# Side-chain replacements in a minibinder against a Pseudoxanthomonas RES family NAD+ phosphorylase

The target is a RES family NAD+ phosphorylase from Pseudoxanthomonas.

Target sequence: MDTITAFQIDQQDRREDLFTPTCTPARWTSGRCPAVYASCAASTALLEFLVHQELVPSTLCCGRLALRADAITTLDVLPEGWNDWPYRPDVQQLGDDWLVSCQALALRIPSAVAPASFNLLINPRHPAYSECALQFVESFRADTRLRR

Starting binder: GKKDKKTLEMSLKMLEEGDPEDAAIVAFNLKQILRRKGTPLAKKYLKELESPGFKKAMKKILKDEEAQEMVVKKLKKMIKEVLKEE

The predicted pose of the binder on its target:
Amino acid sequence: MDTITAFQIDQQDRREDLFTPTCTPARWTSGRCPAVYASCAASTALLEFLVHQELVPSTLCCGRLALRADAITTLDVLPEGWNDWPYRPDVQQLGDDWLVSCQALALRIPSAVAPASFNLLINPRHPAYSECALQFVESFRADTRLRR
Amino acid sequence: GKKDKKTLEMSLKMLEEGDPEDAAIVAFNLKQILRRKGTPLAKKYLKELESPGFKKAMKKILKDEEAQEMVVKKLKKMIKEVLKEE
Repeated sequence: MDTITAFQIDQQDRREDLFTPTCTPARWTSGRCPAVYASCAASTALLEFLVHQELVPSTLCCGRLALRADAITTLDVLPEGWNDWPYRPDVQQLGDDWLVSCQALALRIPSAVAPASFNLLINPRHPAYSECALQFVESFRADTRLRR
Repeated sequence: GKKDKKTLEMSLKMLEEGDPEDAAIVAFNLKQILRRKGTPLAKKYLKELESPGFKKAMKKILKDEEAQEMVVKKLKKMIKEVLKEE
């Protein structure tokens, strides 16, 4: 069974909360459904974390979740303005409808923060979620140049 | 730890309040807790959660009421027994 690794990065004192489903507004969800938002690469996850920080913490952690590669779907067509800021309600609604449909474990979506990079919208209510494996959590120091 | 006990208590409430879709979340969380505990009971339940029979039932929970009821019943029992060890 081929697997892929999804990544999340957060401040060190939240390491036990990595990959916990949340009902928090984001680009592809209004937050009315539980979701796990992760990245296909650790570098993407770092950038996604950093864009939300006023101050970058000195110690960070990186979590890895293994999931089946065959359980990931993609969008056929990206909606116009999907990468707008602030987030568009119609893009959030599209993600909410996908979560409610429960058609697959994860939806692979482009990152608005980094070109040629992807995030995963993971549906923790999909039965395949129970087969995901949290691998390990690695602590690391944020490069001092990120702390300007 | 303390956070694990809170997670187990919330999981039990989620199952009792009756959205069967939450069973996948509960099963994932329970497996992580059982791996950390490592007690004989935890090892027994982890083996059961990873069994072909449980996996087959889990795949059916959204469309098979009997599978749903069996999965929810098993998860509730496991959580209650693990909480007794806390």

All structures and binding effects here come from computation, not measurement.

## 1. Phe28→Leu

With Phe28→Leu in helix 2, the binder is predicted to bind more weakly than the starting design, our reference. The phenylalanine rests against the target's Leu65, Tyr129 and Cys132. Leucine no longer reaches Leu65, so it probably underfills this hydrophobic patch, even though binder Ile25 picks up the target's Pro21 and Tyr129.

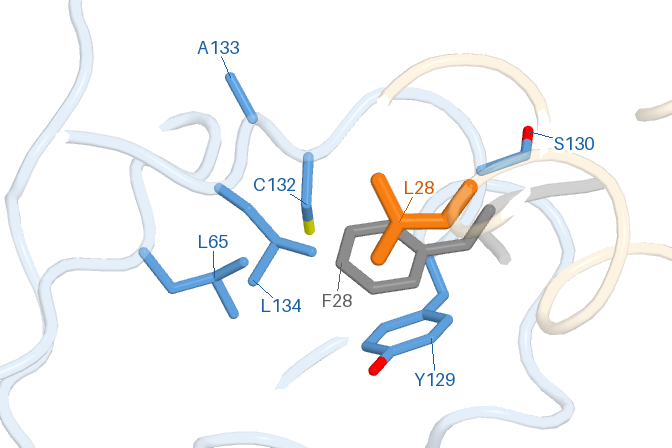
Phe28→Leu near Leu65, Tyr129 and Cys132, with the old side chain gray, the new one orange and target residues blue. Here and below, any dashes link polar atoms that lie close in one sampled model; a bond that most other predictions lack is treated as absent in the text.

## 2. Phe28→Arg

Phe28→Arg makes a far poorer predicted binder. No reliable bound arrangement emerges, so there are no new contacts to read. A charged group is plausibly costly to bury against the target's Leu65, Tyr129 and Cys132.

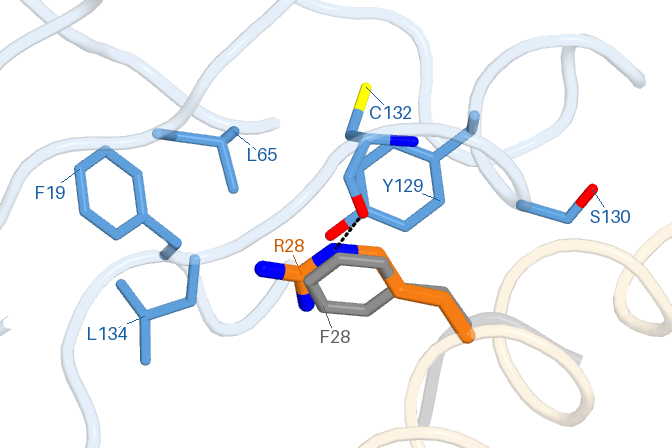
Phe28→Arg beside target Leu65, Tyr129 and Cys132.

## 3. Ile25→Phe and Lys31→Thr

The modelled interaction gets weaker with Ile25→Phe and Lys31→Thr, both in helix 2. Position 25 trades the target's Pro124 for Thr20, Pro21 and Tyr129, while the short threonine loses lysine's hydrogen bond to the target's Ser130 backbone. Binder Met58 also leaves target Pro127. Either replacement could be responsible.

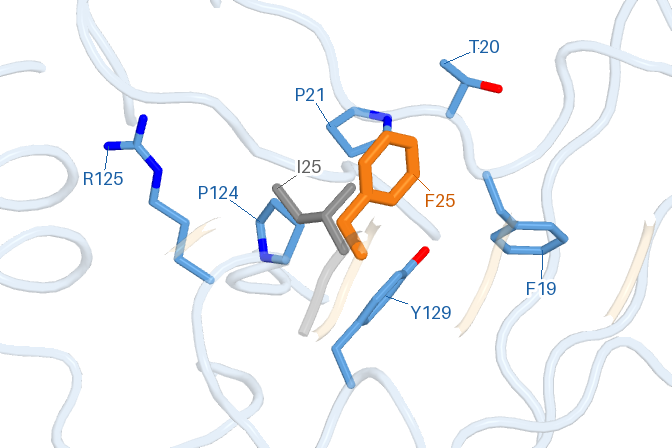
Ile25→Phe among target Thr20, Pro21, Pro124 and Tyr129.

## 4. Ala27→Ser and Leu62→Met

Together, Ala27→Ser and Leu62→Met are strongly disfavored by the calculation. In the reference, Ala27 in helix 2 only grazes the target's Ser130, and the loop residue Leu62 lies against its Cys102 and Pro127. The new complex is too uncertain to interpret, and this design cannot separate the two effects.

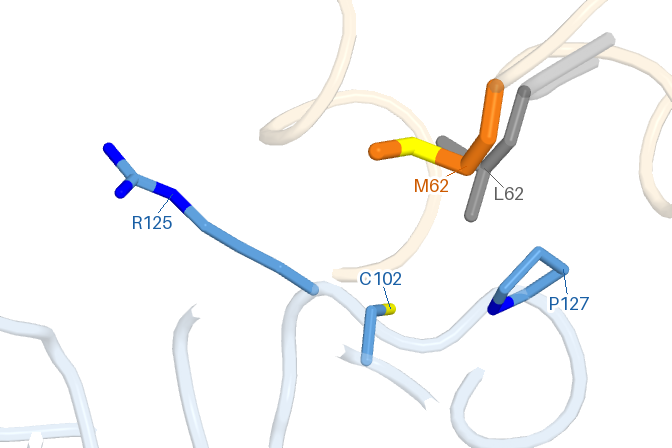
Leu62→Met near target Cys102 and Pro127.

## 5. Met58→Tyr

For Met58→Tyr in helix 4, the predicted effect is strongly negative. Methionine sits against the target's Pro127, whereas the tyrosine version has no trustworthy placement. A broad, rigid ring may not fit where a flexible chain does.

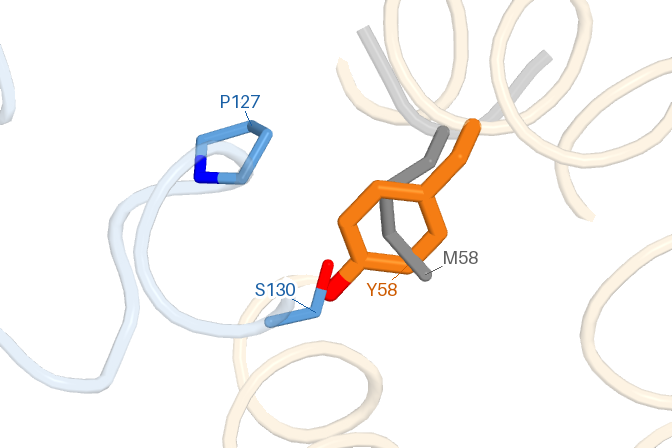
Met58→Tyr next to target Pro127 and Ser130.

## 6. Lys59→Tyr

Lys59→Tyr, also in helix 4, is predicted to bind more tightly. Lysine holds a positive charge close to the target's Arg68. Tyrosine instead hydrogen-bonds to Arg68 and Glu131 and lies against Pro127, Ala128 and Glu131.

Relieving repulsion while adding packing and polar contacts likely explains the gain, although binder Ala24 and Leu62 lose touch with target Pro127. This design becomes the reference.

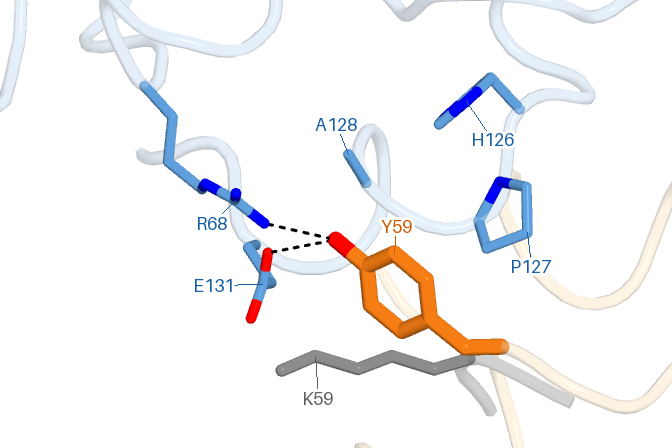
Lys59→Tyr with target Arg68, Pro127, Ala128 and Glu131.

## 7. Ala27→Thr and Phe28→Trp

Combining Ala27→Thr with Phe28→Trp gives a poorer predicted binder. Threonine settles against the target's Ser130. Tryptophan keeps phenylalanine's partners, adds target Phe19 and Ser130, and hydrogen-bonds to the Cys132 backbone.

However, binder Gln32 loses its hydrogen bond to the target's Leu134 backbone, and binder Asp4 approaches the like-charged target Glu16. The added bulk may shift the binder, though neither replacement is tested alone.

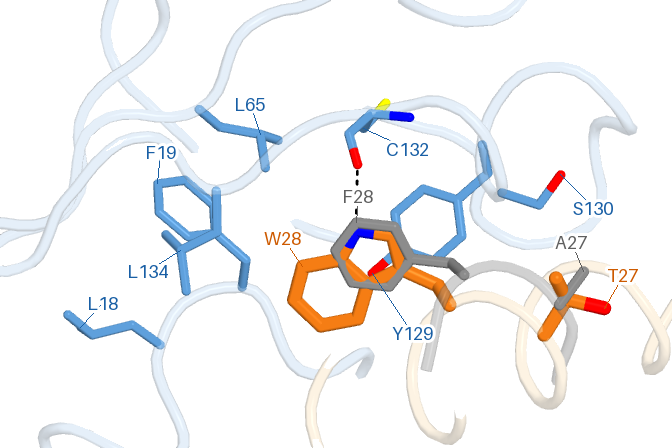
Phe28→Trp and Ala27→Thr near target Phe19, Leu65, Tyr129, Ser130 and Cys132.

## 8. Glu21→Trp

Glu21→Trp, in a binder loop, weakens the modelled interaction. Both side chains lie against the target's Arg125, but only glutamate forms a salt bridge with it. A large neutral ring seems to suit that arginine less than an acidic group does.

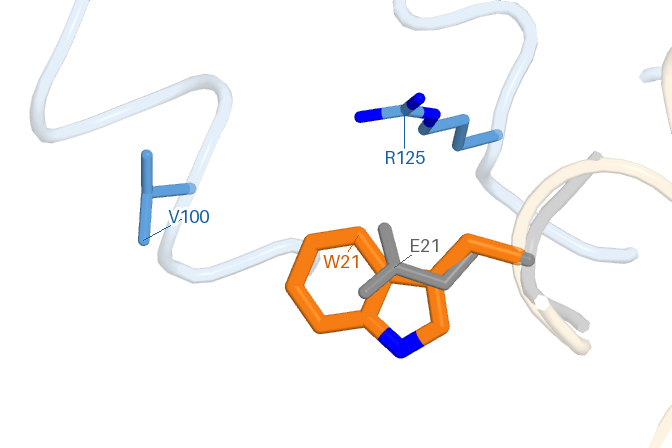
Glu21→Trp beside target Arg125 and Val100.

## 9. Ala27→Ser

Ala27→Ser alone leaves predicted binding about the same, and the reference stays. Serine, like alanine, just brushes the target's Ser130. This points to Leu62→Met as the likelier problem in design 4, although that design lacked Tyr59.

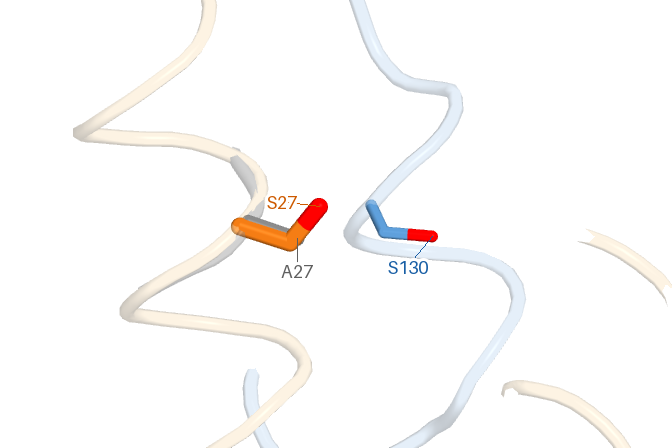
Ala27→Ser next to target Ser130.

## 10. Lys55→Ile and Leu62→Ile

The calculation is essentially indifferent to Lys55→Ile with Leu62→Ile, so neither is kept. Position 55, in helix 4, hardly meets the target's Glu131 with either side chain. Ile62 makes fuller contact with target Cys102, but binder Glu21 loses its salt bridge to target Arg125. These shifts may cancel, or simply matter little.

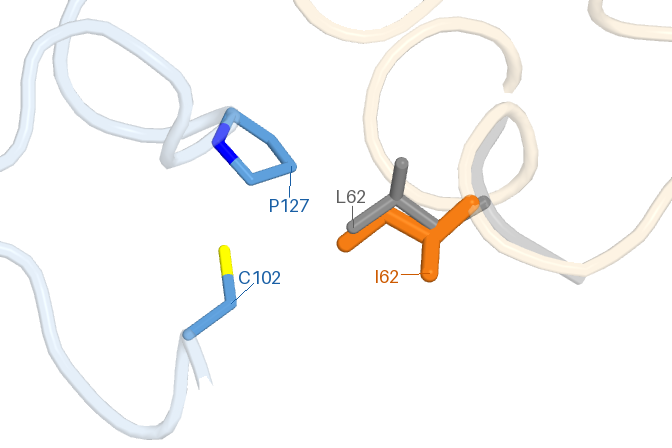
Leu62→Ile near target Cys102 and Pro127.

## 11. Ile61→Val and Leu75→Met

Ile61→Val in helix 4 and Leu75→Met in helix 5 are together favored by the calculation. Neither position contacts the target consistently, before or after. Elsewhere, binder Ala24 regains target Pro127, and binder Asp19 loses a salt bridge to target Arg125.

The contacts do not really explain the gain, though the binder's internal packing may have adjusted. Both replacements enter the reference, alongside Tyr59.

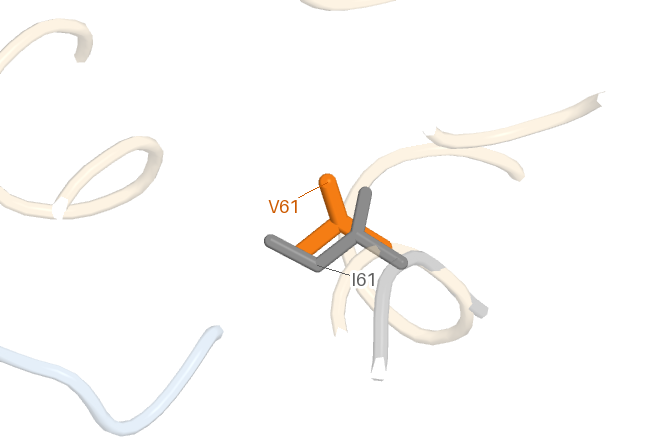
Ile61→Val, with no target residue close enough to draw.

## 12. Phe28→His and Tyr59→Leu

With Phe28→His and Tyr59→Leu, the design is predicted to bind much more weakly. It yields no dependable complex. Histidine brings polarity to the target's Leu65, Tyr129 and Cys132 patch, and leucine cannot make tyrosine's hydrogen bonds to target Arg68 and Glu131. Either could account for the loss.

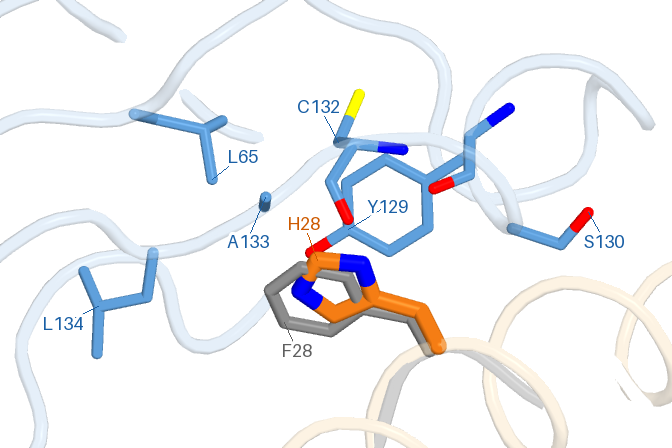
Phe28→His, laid onto the earlier design's pose, near target Leu65, Tyr129 and Cys132.

## 13. Met58→Ala

Met58→Ala has a large negative predicted effect. Methionine now covers the target's Pro127 and Ser130, while alanine scarcely reaches Pro127. The neighboring binder Tyr59 also loses its hydrogen bonds to target Arg68 and Glu131, suggesting that Met58 helps hold it in place. Taken with design 5, this position appears to need both reach and flexibility.

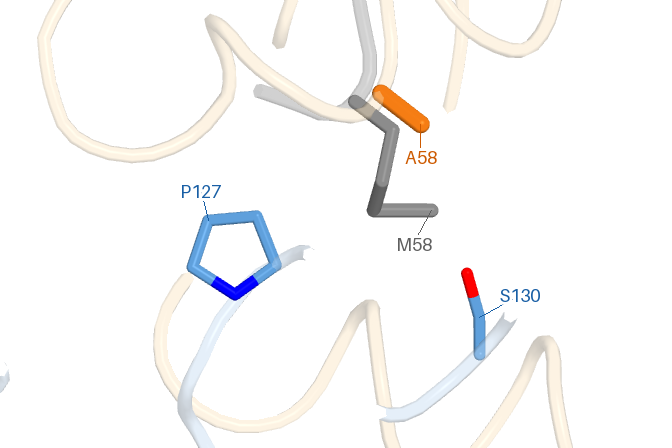
Met58→Ala beside target Pro127 and Ser130.

## 14. Glu21→Asp

The modelled interaction is about unchanged by Glu21→Asp, which is not carried forward. The shorter aspartate still touches the target's Arg125 but loses the salt bridge, while binder Asp19 gains one. Acidic character in this loop may matter more than the exact pairing.

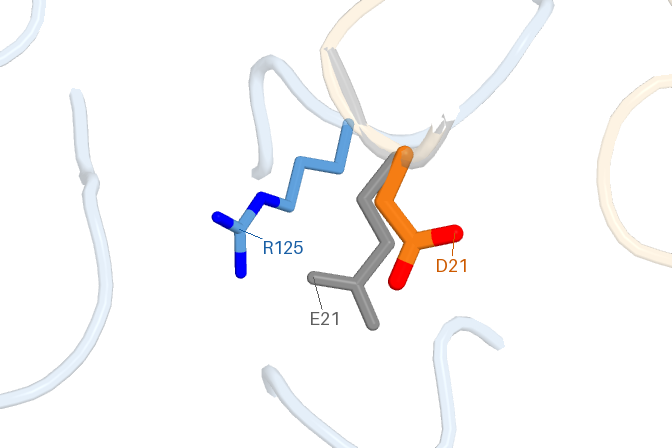
Glu21→Asp next to target Arg125.

## 15. Lys31→Arg and Gln32→Asn

Lys31→Arg with Gln32→Asn, in helix 2, is disfavored by the calculation. Arginine swaps lysine's hydrogen bond to the target's Ser130 backbone for bonds to the Glu131 and Cys132 backbone. Asparagine touches target Leu134 but loses glutamine's bonds to the Cys132 and Leu134 backbone. Side-chain length probably matters for these bonds, but the two effects are not separated.

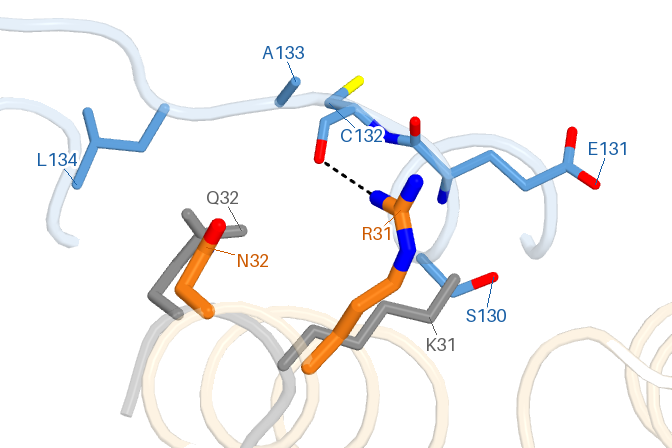
Lys31→Arg and Gln32→Asn along target Ser130, Glu131, Cys132 and Leu134.

## 16. Ala24→Gly

Predicted binding is far weaker after Ala24→Gly in helix 2. Alanine's methyl group sits against the target's Pro127, and without it the model finds no convincing bound position. Glycine removes that packing and may also loosen the helix.

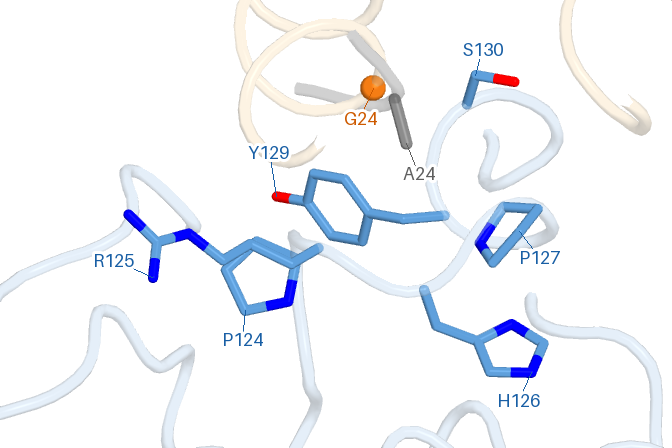
Ala24→Gly near target Pro124, Pro127 and Tyr129.

## 17. Ala24→Tyr

Ala24→Tyr produces a much poorer predicted binder. The ring extends alanine's contact with the target's Pro127 to Arg125 and His126, but binder Met58 comes off target Pro127 and Ser130. The salt bridge to target Arg125 also passes from binder Glu21 to Asp19. Tyrosine probably props the surfaces apart at a spot sized for a methyl group.

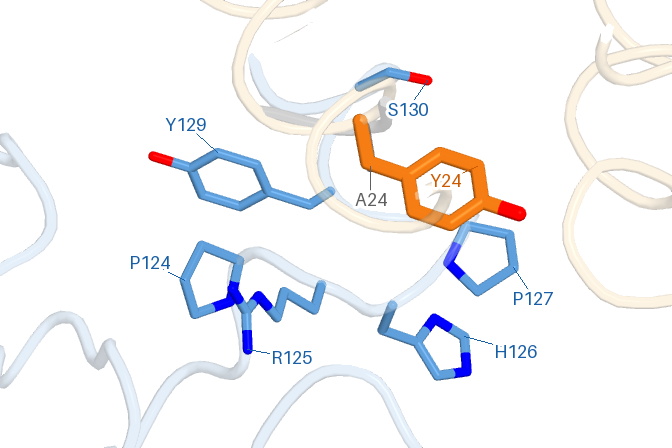
Ala24→Tyr beside target Arg125, His126 and Pro127.

## 18. Ile25→His and Phe28→Glu

The modelled interaction gets much weaker with Ile25→His and Phe28→Glu. No credible complex forms. Ile25 normally meets the target's Pro21 and Pro124, and Phe28 its Leu65, Tyr129 and Cys132, so both replacements put polar groups on largely nonpolar surfaces. That fits the arginine result in design 2, though the blame cannot be divided.

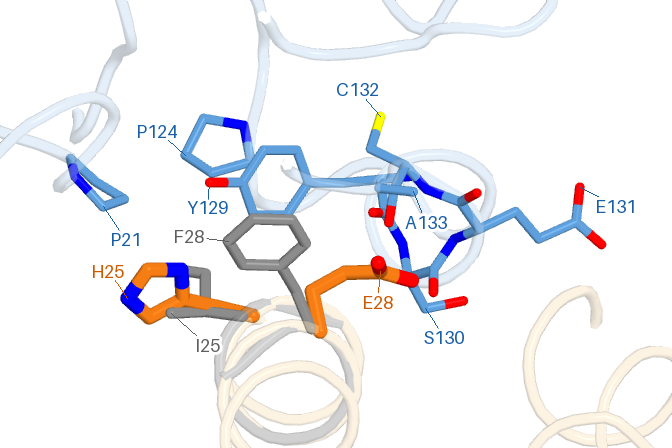
Phe28→Glu and Ile25→His, laid onto the earlier design's pose, near target Pro21, Pro124, Tyr129 and Cys132.

## What this target wants from a binder

The best design overall is design 11, carrying Lys59→Tyr, Ile61→Val and Leu75→Met. It is predicted to bind much more tightly than the start, with a confidently modelled interface.

Final binder: GKKDKKTLEMSLKMLEEGDPEDAAIVAFNLKQILRRKGTPLAKKYLKELESPGFKKAMYKVLKDEEAQEMVVKKMKKMIKEVLKEE

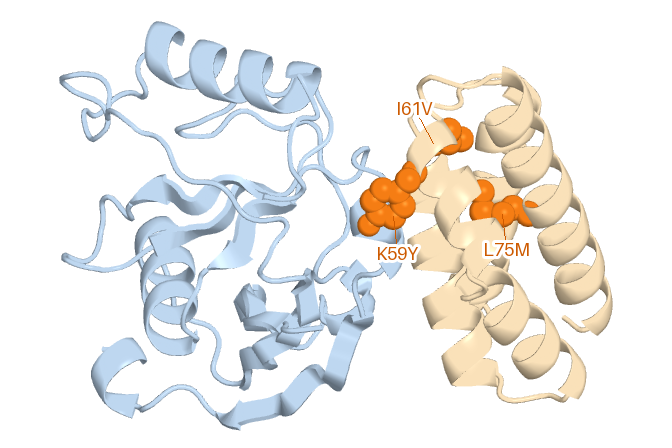
The final complex, with the target pale blue, the binder pale orange and side chains that differ from the start as orange spheres.

The predictions favor a closely fitted nonpolar center. Binder Phe28 covers the target's Leu65, Tyr129 and Cys132, and Ile25 meets its Pro21 and Pro124. Against target Pro127, they prefer a small alanine at binder position 24 and a flexible methionine at 58.

Around that center, they favor binder Tyr59 linking target Arg68 and Glu131, and an acidic binder loop at 21 and 22 facing target Arg125. Binder Lys31 and Gln32 reach the target backbone at Ser130, Cys132 and Leu134, though each is only replaced as part of a pair. Binder Lys3 pairs with target Asp17 but is untested, and Val61 and Met75 are supported only together.

The calculations argue against charge or a smaller side chain at binder position 28, against glycine or a bulky ring at 24, against shrinking or enlarging Met58, and against a positive charge facing target Arg68. Extra local contacts are not enough: designs that gain them while disturbing neighboring ones can be poorer predicted binders.